The target is a CENP-V/GFA domain-containing protein from Pseudomonadota.

Target sequence: MAITGGCLCGAVRFAIEAEAPIGVRQCWCRVCQRLGAGSGTVNAIFASEAVTVSGPLTDYVSTADSGSVMHRRFCARCGTPVFSEAEPRPHQIVVRAGTLDDPELAPPGAVIWTKSAPSWACFDPSLPLIEGQAPPAAS

Starting minibinder: GGGSSEEEKEMAKEMFEIAKEIAKEYDPEGAKEMEELLKKSKSMSFDEYMKEFAKIAYKVIFLKAPNSKKGREFYRKYGYVVDYYAFPDYDDD

The two are predicted to dock like this:
């Protein structure tokens, strides 16, 4: 069975040959807050090879502090954010969970970058809350 | 807050055991790479070891076992550690 989705206007559609995401995170970093209109993004992680897509995507390219090139792709017609990819991680693709036809397939397993969240943000208290990307506190 | 180096070593041992179990089923060459890495680990710093381990684990999870239930459970719990060590410039997302 394929997981399917697309943008708001329907011009971008995708299918994912997978039973479930490899991981799901709700991200409150400042980039995700800008992309998600304030509430961050819920990011469903899949193997890149499982995703096929059609339609007019535009690519916003930026460079991380380490020099890694990041691609954030959105519908050229309606602006819906759809994908994120990092060039150093060619086998991993992030799909914005709001583009899934069935959003129940992407329940978050953790909330990340909570240190950047505004004071009014609400989190599921039963999930792991991670301040950034650092290794666990055991380190 | 910070933990002890013993706590880091216990986490790394758990990650290794789980990832090796997945690799034995889906990526026998990856399981072999993990055993070789473990043999070399005595001459490596913890960070050097984790960087190499995370690259192998990433391949196992995303390339060899992308539909594995054990792989999803592993990544749910330890994915942020894998990402940190294998690809440390996770700027946002």
């Amino acid at each position: 069975m394929a997981i399917t989705g697309g943008c708001l206007c329907g011009a971008v559609r995708f299918a994912i040959e997978a039973e479930a995401p490899i991981g799901v995170r709700q991200c409150w970093c400042r980039v995700c807050q800008r992309l998600g209109a304030g509430s961050g993004t819920v990011n469903a992680i899949f193997a890149s090879e499982a995703v096929t897509v059609s339609g007019p995507l535009t690519d916003y390219v930026s460079t991380a502090d380490s020099g890694s090139v990041m691609h954030r792709r959105f519908c050229a017609r309606c602006g819906t954010p759809v994908f994120s990819e990092a060039e150093p991680r060619p086998h991993q693709i992030v799909v914005r969970a709001g583009t899934l036809d069935d959003p129940e397939l992407a329940p978050p397993g953790a909330v990340i970058w909570t240190k950047s969240a505004p004071s009014w943000a609400c989190f599921d208290p039963s999930l792991p809350l991670i301040e950034g990307q650092a290794p666990p506190a055991a380190s | 807050g910070g933990g002890s180096s013993e706590e880091e070593k216990e986490m790394a041992k758990e990650m290794f055991e789980i990832a090796k179990e997945i690799a034995k089923e889906y990526d026998p060459e990856g399981a072999k790479e993990m055993e070789e890495l473990l043999k070399k680990s005595k001459s490596m710093s913890f960070d050097e070891y984790m960087k190499e381990f995370a690259k192998i684990a990433y391949k196992v999870i995303f390339l060899k076992a992308p539909n594995s239930k054990k792989g999803r459970e592993f990544y749910r719990k330890y994915g942020y550690v894998v990402d940190y060590y294998a690809f440390p410039d996770y700027d946002d997302d």

Every structure and every verdict on binding here comes from computation rather than experiment.

If we introduce F62->Y into the binder, what we see is far looser predicted binding. In the parent, our best design so far, F62 sits on helix 3 and nestles against the target's I22, I45, F46, H91 and Q92. Tyrosine adds only a hydroxyl, yet the variant cannot be placed reliably on the target. Probably this largely greasy patch has no room or partner for a polar group.

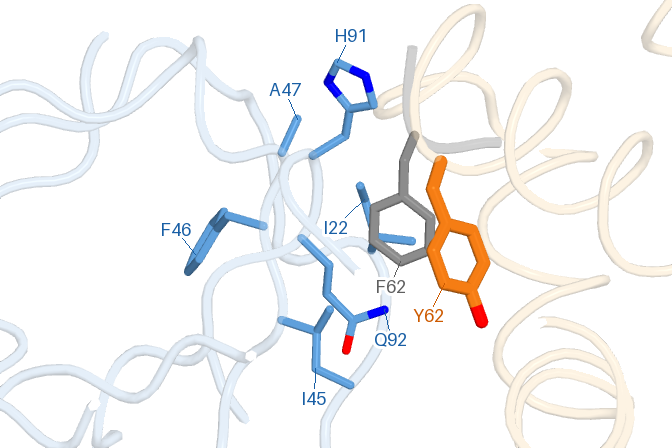
F62->Y overlaid on the parent's pose, with the old side chain gray, the new one orange and target residues, including I22, I45 and F46, blue. The close-ups each come from a single predicted structure, whose polar contacts are dashed; only those that persist from model to model count as bonds in the text.

The R72->V variant is set against the parent, and its predicted binding is far inferior. The binder's R72, on helix 4, lies against the target's A20 and I22, and with valine no convincing complex emerges. Valine may be too short to cover that surface, and its branched side chain is also less comfortable in a helix.

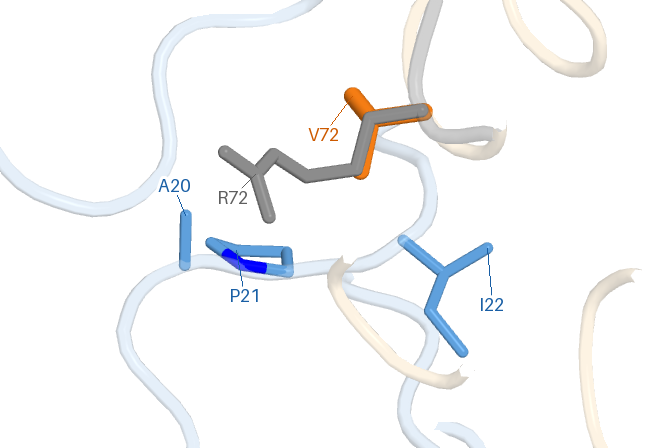
The binder's R72->V on the parent's pose, beside target A20, P21 and I22.

Next comes Y75->S/D92->L, and the computed verdict is a large loss. The binder's Y75, on helix 4, rests on target I22, G23 and I45 and hydrogen-bonds to R25, while its D92, in the C-terminal tail, touches target C29 and V31. The variant has no dependable binding mode. I suspect the missing aromatic ring, but the trial does not separate the swaps.

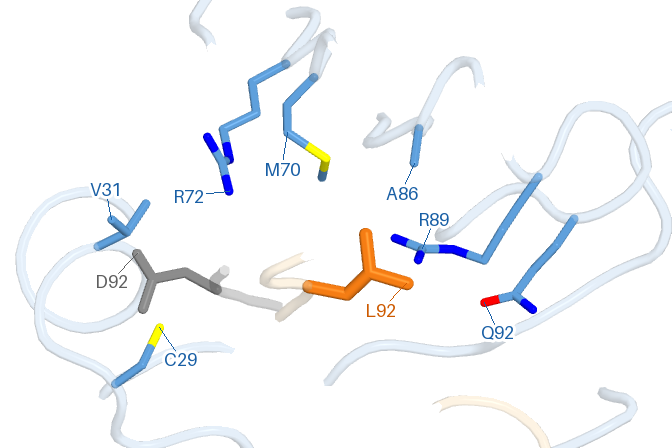
D92->L superimposed on the parent's pose, with target residues including C29 and V31.

Y80->Q/D92->F in the binder, compared with the parent, produces tighter predicted binding. On helix 4, Y80 covers target I130, P135 and P136, whereas Q80 keeps only I130. In the tail, F92 leaves target C29 and V31 and merely grazes the target's C27, C32, R72 and W113. Elsewhere, binder Y58 gains packing and a backbone hydrogen bond with target P90, and binder D91 leaves target A64. These contacts do not readily explain the gain, and neither swap can claim it alone. Both go forward into the new parent.

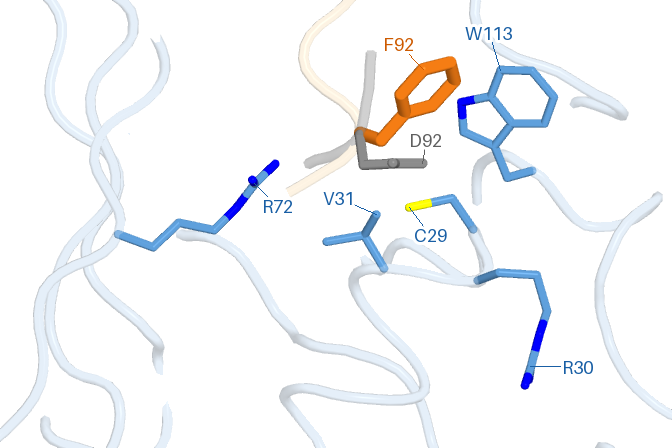
D92->F with the target's C29, R30, V31, R72 and W113.

If we introduce R72->F/D83->K, we see much looser modelled binding, with no trustworthy placement of the binder. Each of these helix 4 residues makes a salt bridge in the parent: binder R72 with target E19, besides touching A20 and I22, and binder D83 with target R25. Phenylalanine cannot make the first bridge, and lysine would turn the second into a repulsion, so either could be responsible.

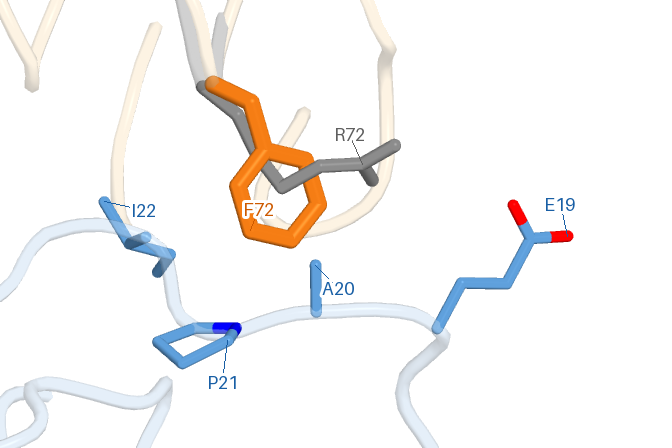
The binder's R72->F laid over the parent's pose, near target E19, A20 and I22.

Set against the parent, R72->Y/D89->Y is predicted to be far inferior. The binder again gives up the arginine that pairs with target E19, and its tail loses the aspartate that touches and hydrogen-bonds to target S66. Bulky neutral rings may be poor substitutes for these charged groups, but without a reliable complex I cannot say where the trouble lies.

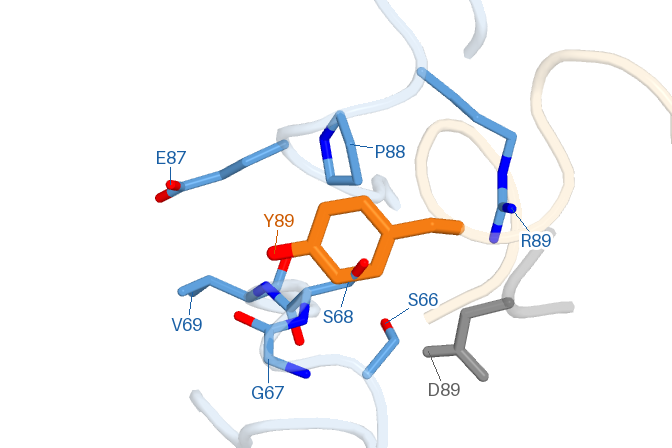
D89->Y on the parent's pose, among target S66, S68, P88 and R89.

For Y58->E, the computed verdict is a gain. On helix 3, the tyrosine leans on target R89 and P90, hydrogen-bonding to the P90 backbone and to Q92. Glutamate keeps only the bond to Q92. Meanwhile binder D83 gains its own hydrogen bond to target Q92, binder F92 settles against target R25, and binder P66 leaves target A47. An acid plausibly suits the neighbourhood of the target's R89, although no salt bridge appears. E58 joins the parent.

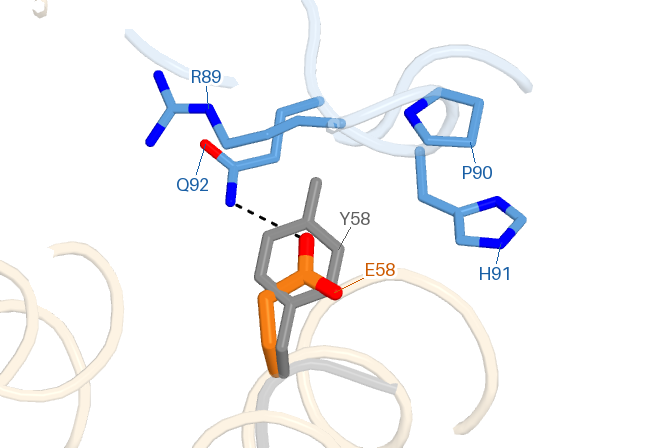
Y58->E beside the target's R89, P90, H91 and Q92.

Compared with this parent, Y75->W/Y90->N produces looser predicted binding. W75 still reaches target I22 but loses G23, I45 and the hydrogen bond to R25. In the tail, Y90 lies against and hydrogen-bonds to target R89, with a backbone bond to Q133, whereas N90 simply touches Q133. Binder E58 and F87 pick up some packing, but F92 comes away from target R25 and I112. Both swaps shed hydrogen bonds to target arginines, which may account for the decline.

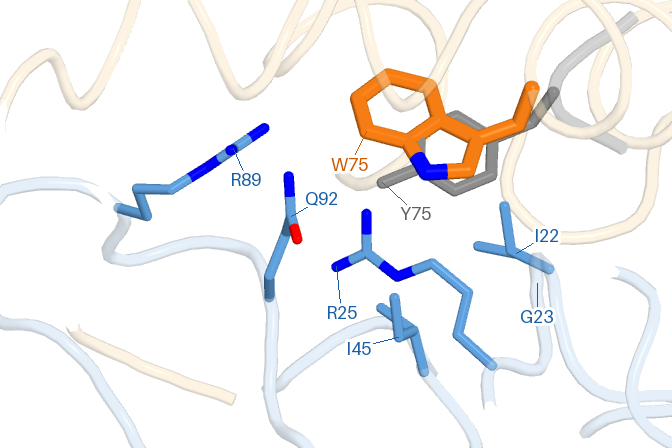
Y75->W with target residues including I22, G23, R25 and I45.

If we introduce E58->K/D89->E, predicted binding becomes far looser, and the binder finds no convincing seat. E58 hydrogen-bonds to target Q92 in the parent, and lysine would bring a positive charge near the target's R89. Binder D89, which touches target S66 and bonds to it through the backbone, keeps its charge but grows longer. The charge reversal looks the likelier cause, though it is not tested alone.

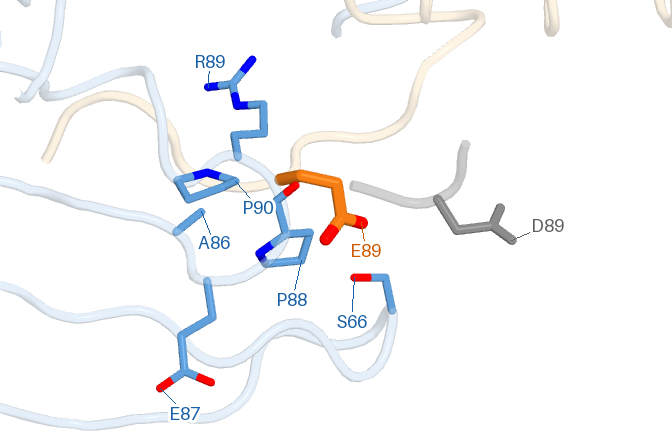
D89->E overlaid on the parent's pose, near target S66, E87, P88 and R89.

The E8->Q/F62->D variant, set against the parent, proves far inferior in modelled binding and yields no dependable complex. Binder E8, on helix 1, only brushes target A137, while F62 occupies the patch around target I22, I45 and F46. I would suspect the aspartate, since it removes the ring and puts a charge against hydrocarbon, but E8->Q may contribute.

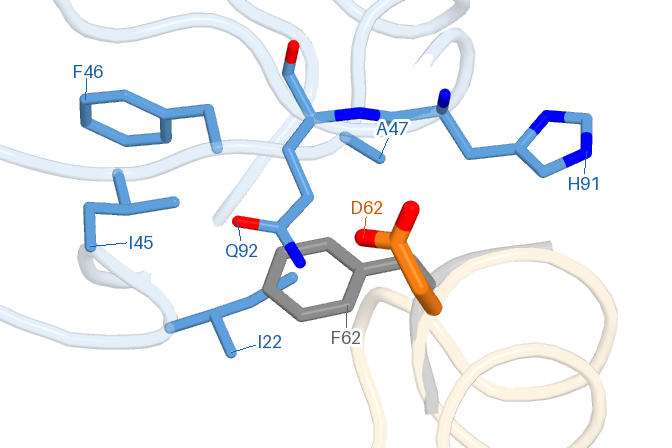
F62->D on the parent's pose, facing target I22, I45, F46 and H91.

With V81->T, the computed verdict is neutral. V81, on helix 4, rests against target P135, and threonine, similar in shape but more polar, just skims it. This contact seems to tolerate a little loosening, and the parent stays as it is.

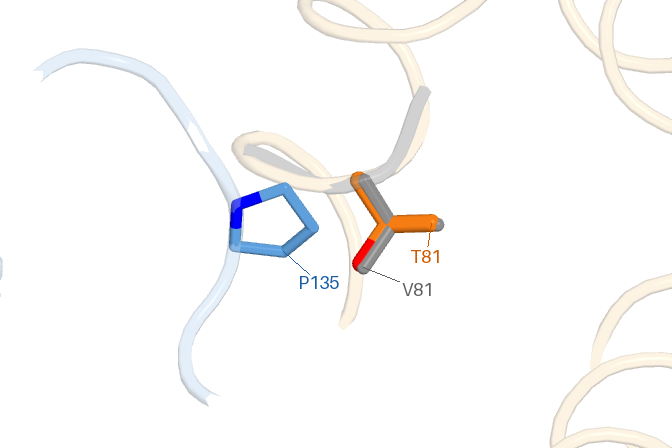
V81->T next to the target's P135.

F62->H/Y75->W, compared with the parent, produces far looser predicted binding, with no reliable arrangement of the two chains. The binder's F62 and Y75 both cover target I22 and I45, so the swaps disturb one surface from two sides. Histidine is smaller and more polar than phenylalanine, and tryptophan is bulkier than tyrosine and lacks its hydroxyl. Being aromatic is apparently not enough for this pair.

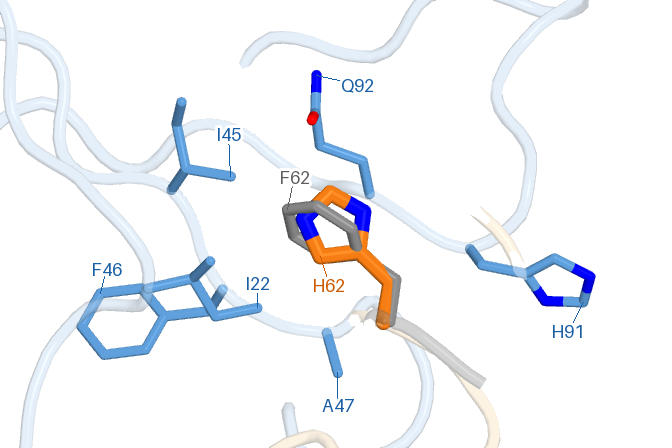
F62->H with target I22, I45, F46, A47, H91 and Q92.

If we introduce L63->T/V81->T, what we see is tighter predicted binding. T63, on helix 3, touches target H91 as the leucine does, and T81 keeps the contact with target P135. Binder F62 now also reaches target A47, while F92 loses target I112. Since V81->T alone is neutral in the same parent, the gain points to L63->T, by itself or in combination. Perhaps a smaller neighbour lets F62 settle more fully. Both threonines are carried forward.

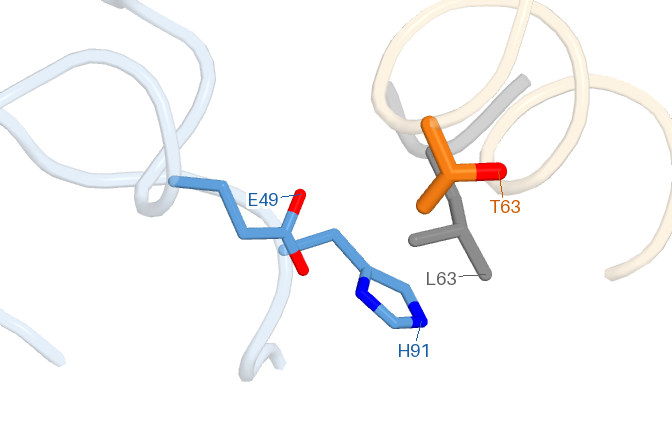
L63->T beside the target's E49 and H91.

Set against the new parent, Y75->Q is far inferior in computed binding. Here Y75 spreads over target I22, G23 and I45 and hydrogen-bonds to both R25 and Q92. Glutamine can make hydrogen bonds too, yet no credible complex forms. This lone swap suggests that the site needs a broad ring together with a well-placed polar tip.

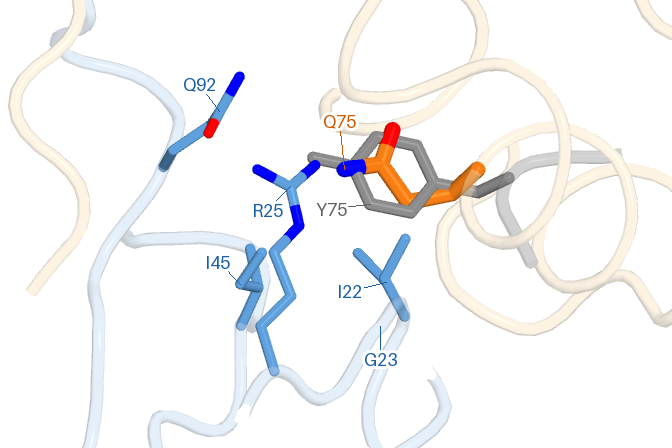
Y75->Q among target I22, G23, R25, I45 and Q92.

The next trial is Y75->L/D93->E, and the predicted verdict is a large loss, leaving the binding mode unresolved. Leucine stays hydrophobic but cannot make the tyrosine's hydrogen bonds. D93, the binder's terminal residue, tucks against target C27, C32 and N43, hydrogen-bonds to S84 and forms a salt bridge with R96. An extra methylene could misplace that carboxylate, although losing Y75 might suffice to explain the result.

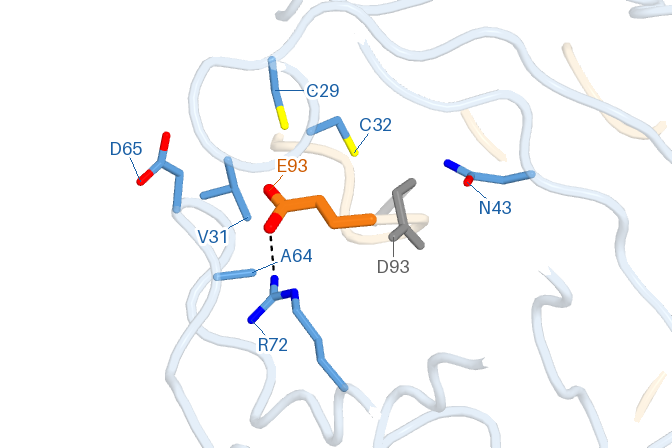
D93->E superimposed on the parent's pose, with the target's C29, C32, N43 and R72.

Q80->F, compared with the parent, produces looser modelled binding. By now the binder's Q80 lies against target R25, I130 and P135 and hydrogen-bonds to R25 and the Q133 backbone. Phenylalanine keeps the packing with R25 and I130 and adds target A110 and I112, but forfeits those bonds and P135. Among other shifts, binder T81 also leaves target P135. The new greasy contacts apparently do not repay the lost polar ones.

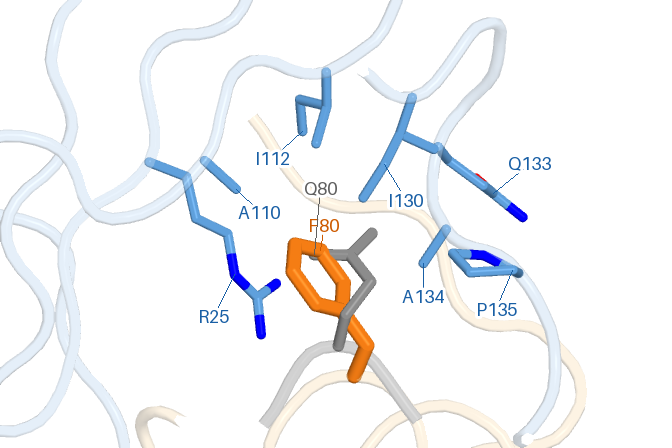
Q80->F with target residues including R25, I112, I130, Q133 and P135.

If we introduce E58->I/Y84->D, we can expect looser binding. I58 hardly reaches target Q92 and cannot hydrogen-bond to it as glutamate does. On helix 4, Y84 covers target A134 and P135, which D84 trades for a hydrogen bond to Q133. Binder Q80 also loses its hold on target Q133 and P135. Each swap removes a plausible chemical match, so both may share the blame.

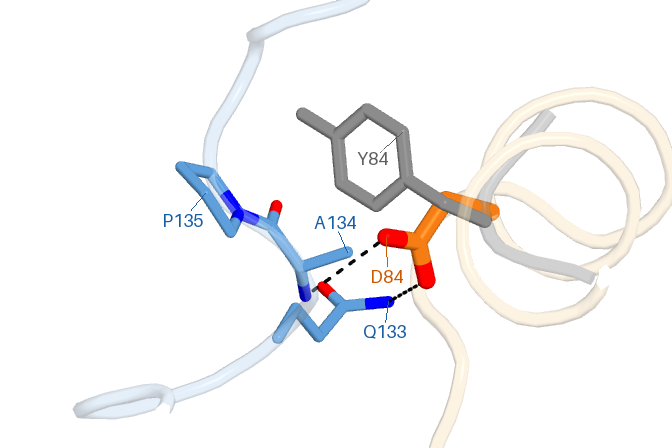
Y84->D alongside target Q133, A134 and P135.

The D89->G variant is set against the parent, and its predicted binding is essentially indistinguishable. This tail position now holds target S66 through a backbone hydrogen bond, which glycine preserves, and binder F92 regains target I112. The aspartate side chain therefore looks dispensable, but the swap is not kept.

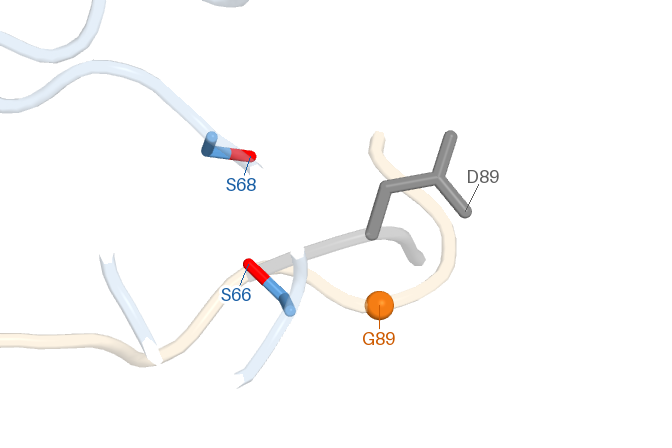
D89->G near the target's S66 and S68.

For E58->Y/F92->D, the computed verdict is a loss. Both swaps restore starting residues. Y58 still hydrogen-bonds to target Q92 but no longer packs against it. D92 keeps the backbone bond to target Q133 but exchanges the ring's contacts with R25 and Q133 for one with I112. Binder F62 also loses target A47, and D83 its bond to target Q92. That fits the earlier gain from E58, though the share due to F92 remains unknown.

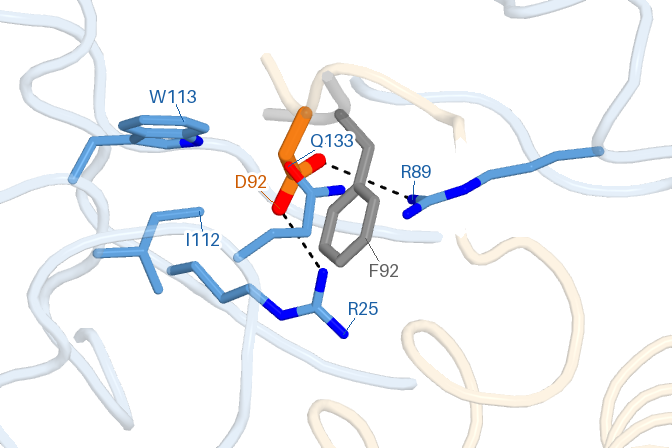
F92->D with target R25, R89, I112, W113 and Q133.

The best design carries Y58->E/L63->T/Y80->Q/V81->T/D92->F. It has a confidently modelled interface and is predicted to bind far better than the start.

Final sequence: GGGSSEEEKEMAKEMFEIAKEIAKEYDPEGAKEMEELLKKSKSMSFDEYMKEFAKIAEKVIFTKAPNSKKGREFYRKYGQTVDYYAFPDYDFD

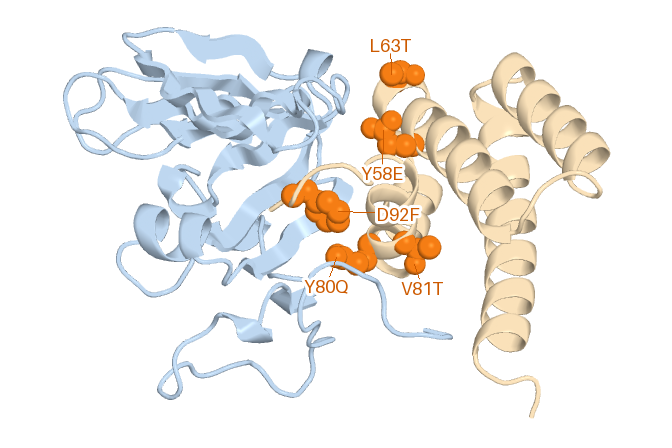
The whole final complex, with the target pale blue, the binder pale orange and the side chains that differ from the start as orange spheres.

The predictions favor a binder that covers the target's I22 and I45 with phenylalanine at 62 and tyrosine at 75, the latter also hydrogen-bonding to target R25 and Q92. Nearby they favor arginine at binder position 72, reaching toward target A20. Around this core they prefer polar side chains: glutamate at 58 against target Q92, glutamine at 80 between target R25 and Q133, and threonine at 63, at least alongside T81. The binder's D83 and D93 form salt bridges with target R25 and R96, and its Y84, Y90 and F92 add aromatic packing. These look worth keeping, though they are only ever changed in paired swaps.

There is some latitude at binder position 81, which takes valine or threonine, and at 89, which accepts glycine. The predictions argue most clearly against added polarity at 62, any of the tested replacements for the binder's Y75 or R72, and trading the hydrogen bonds of Q80 for hydrophobic bulk. Paired swaps also caution against lysine at 58 or 83, close to the target's arginines.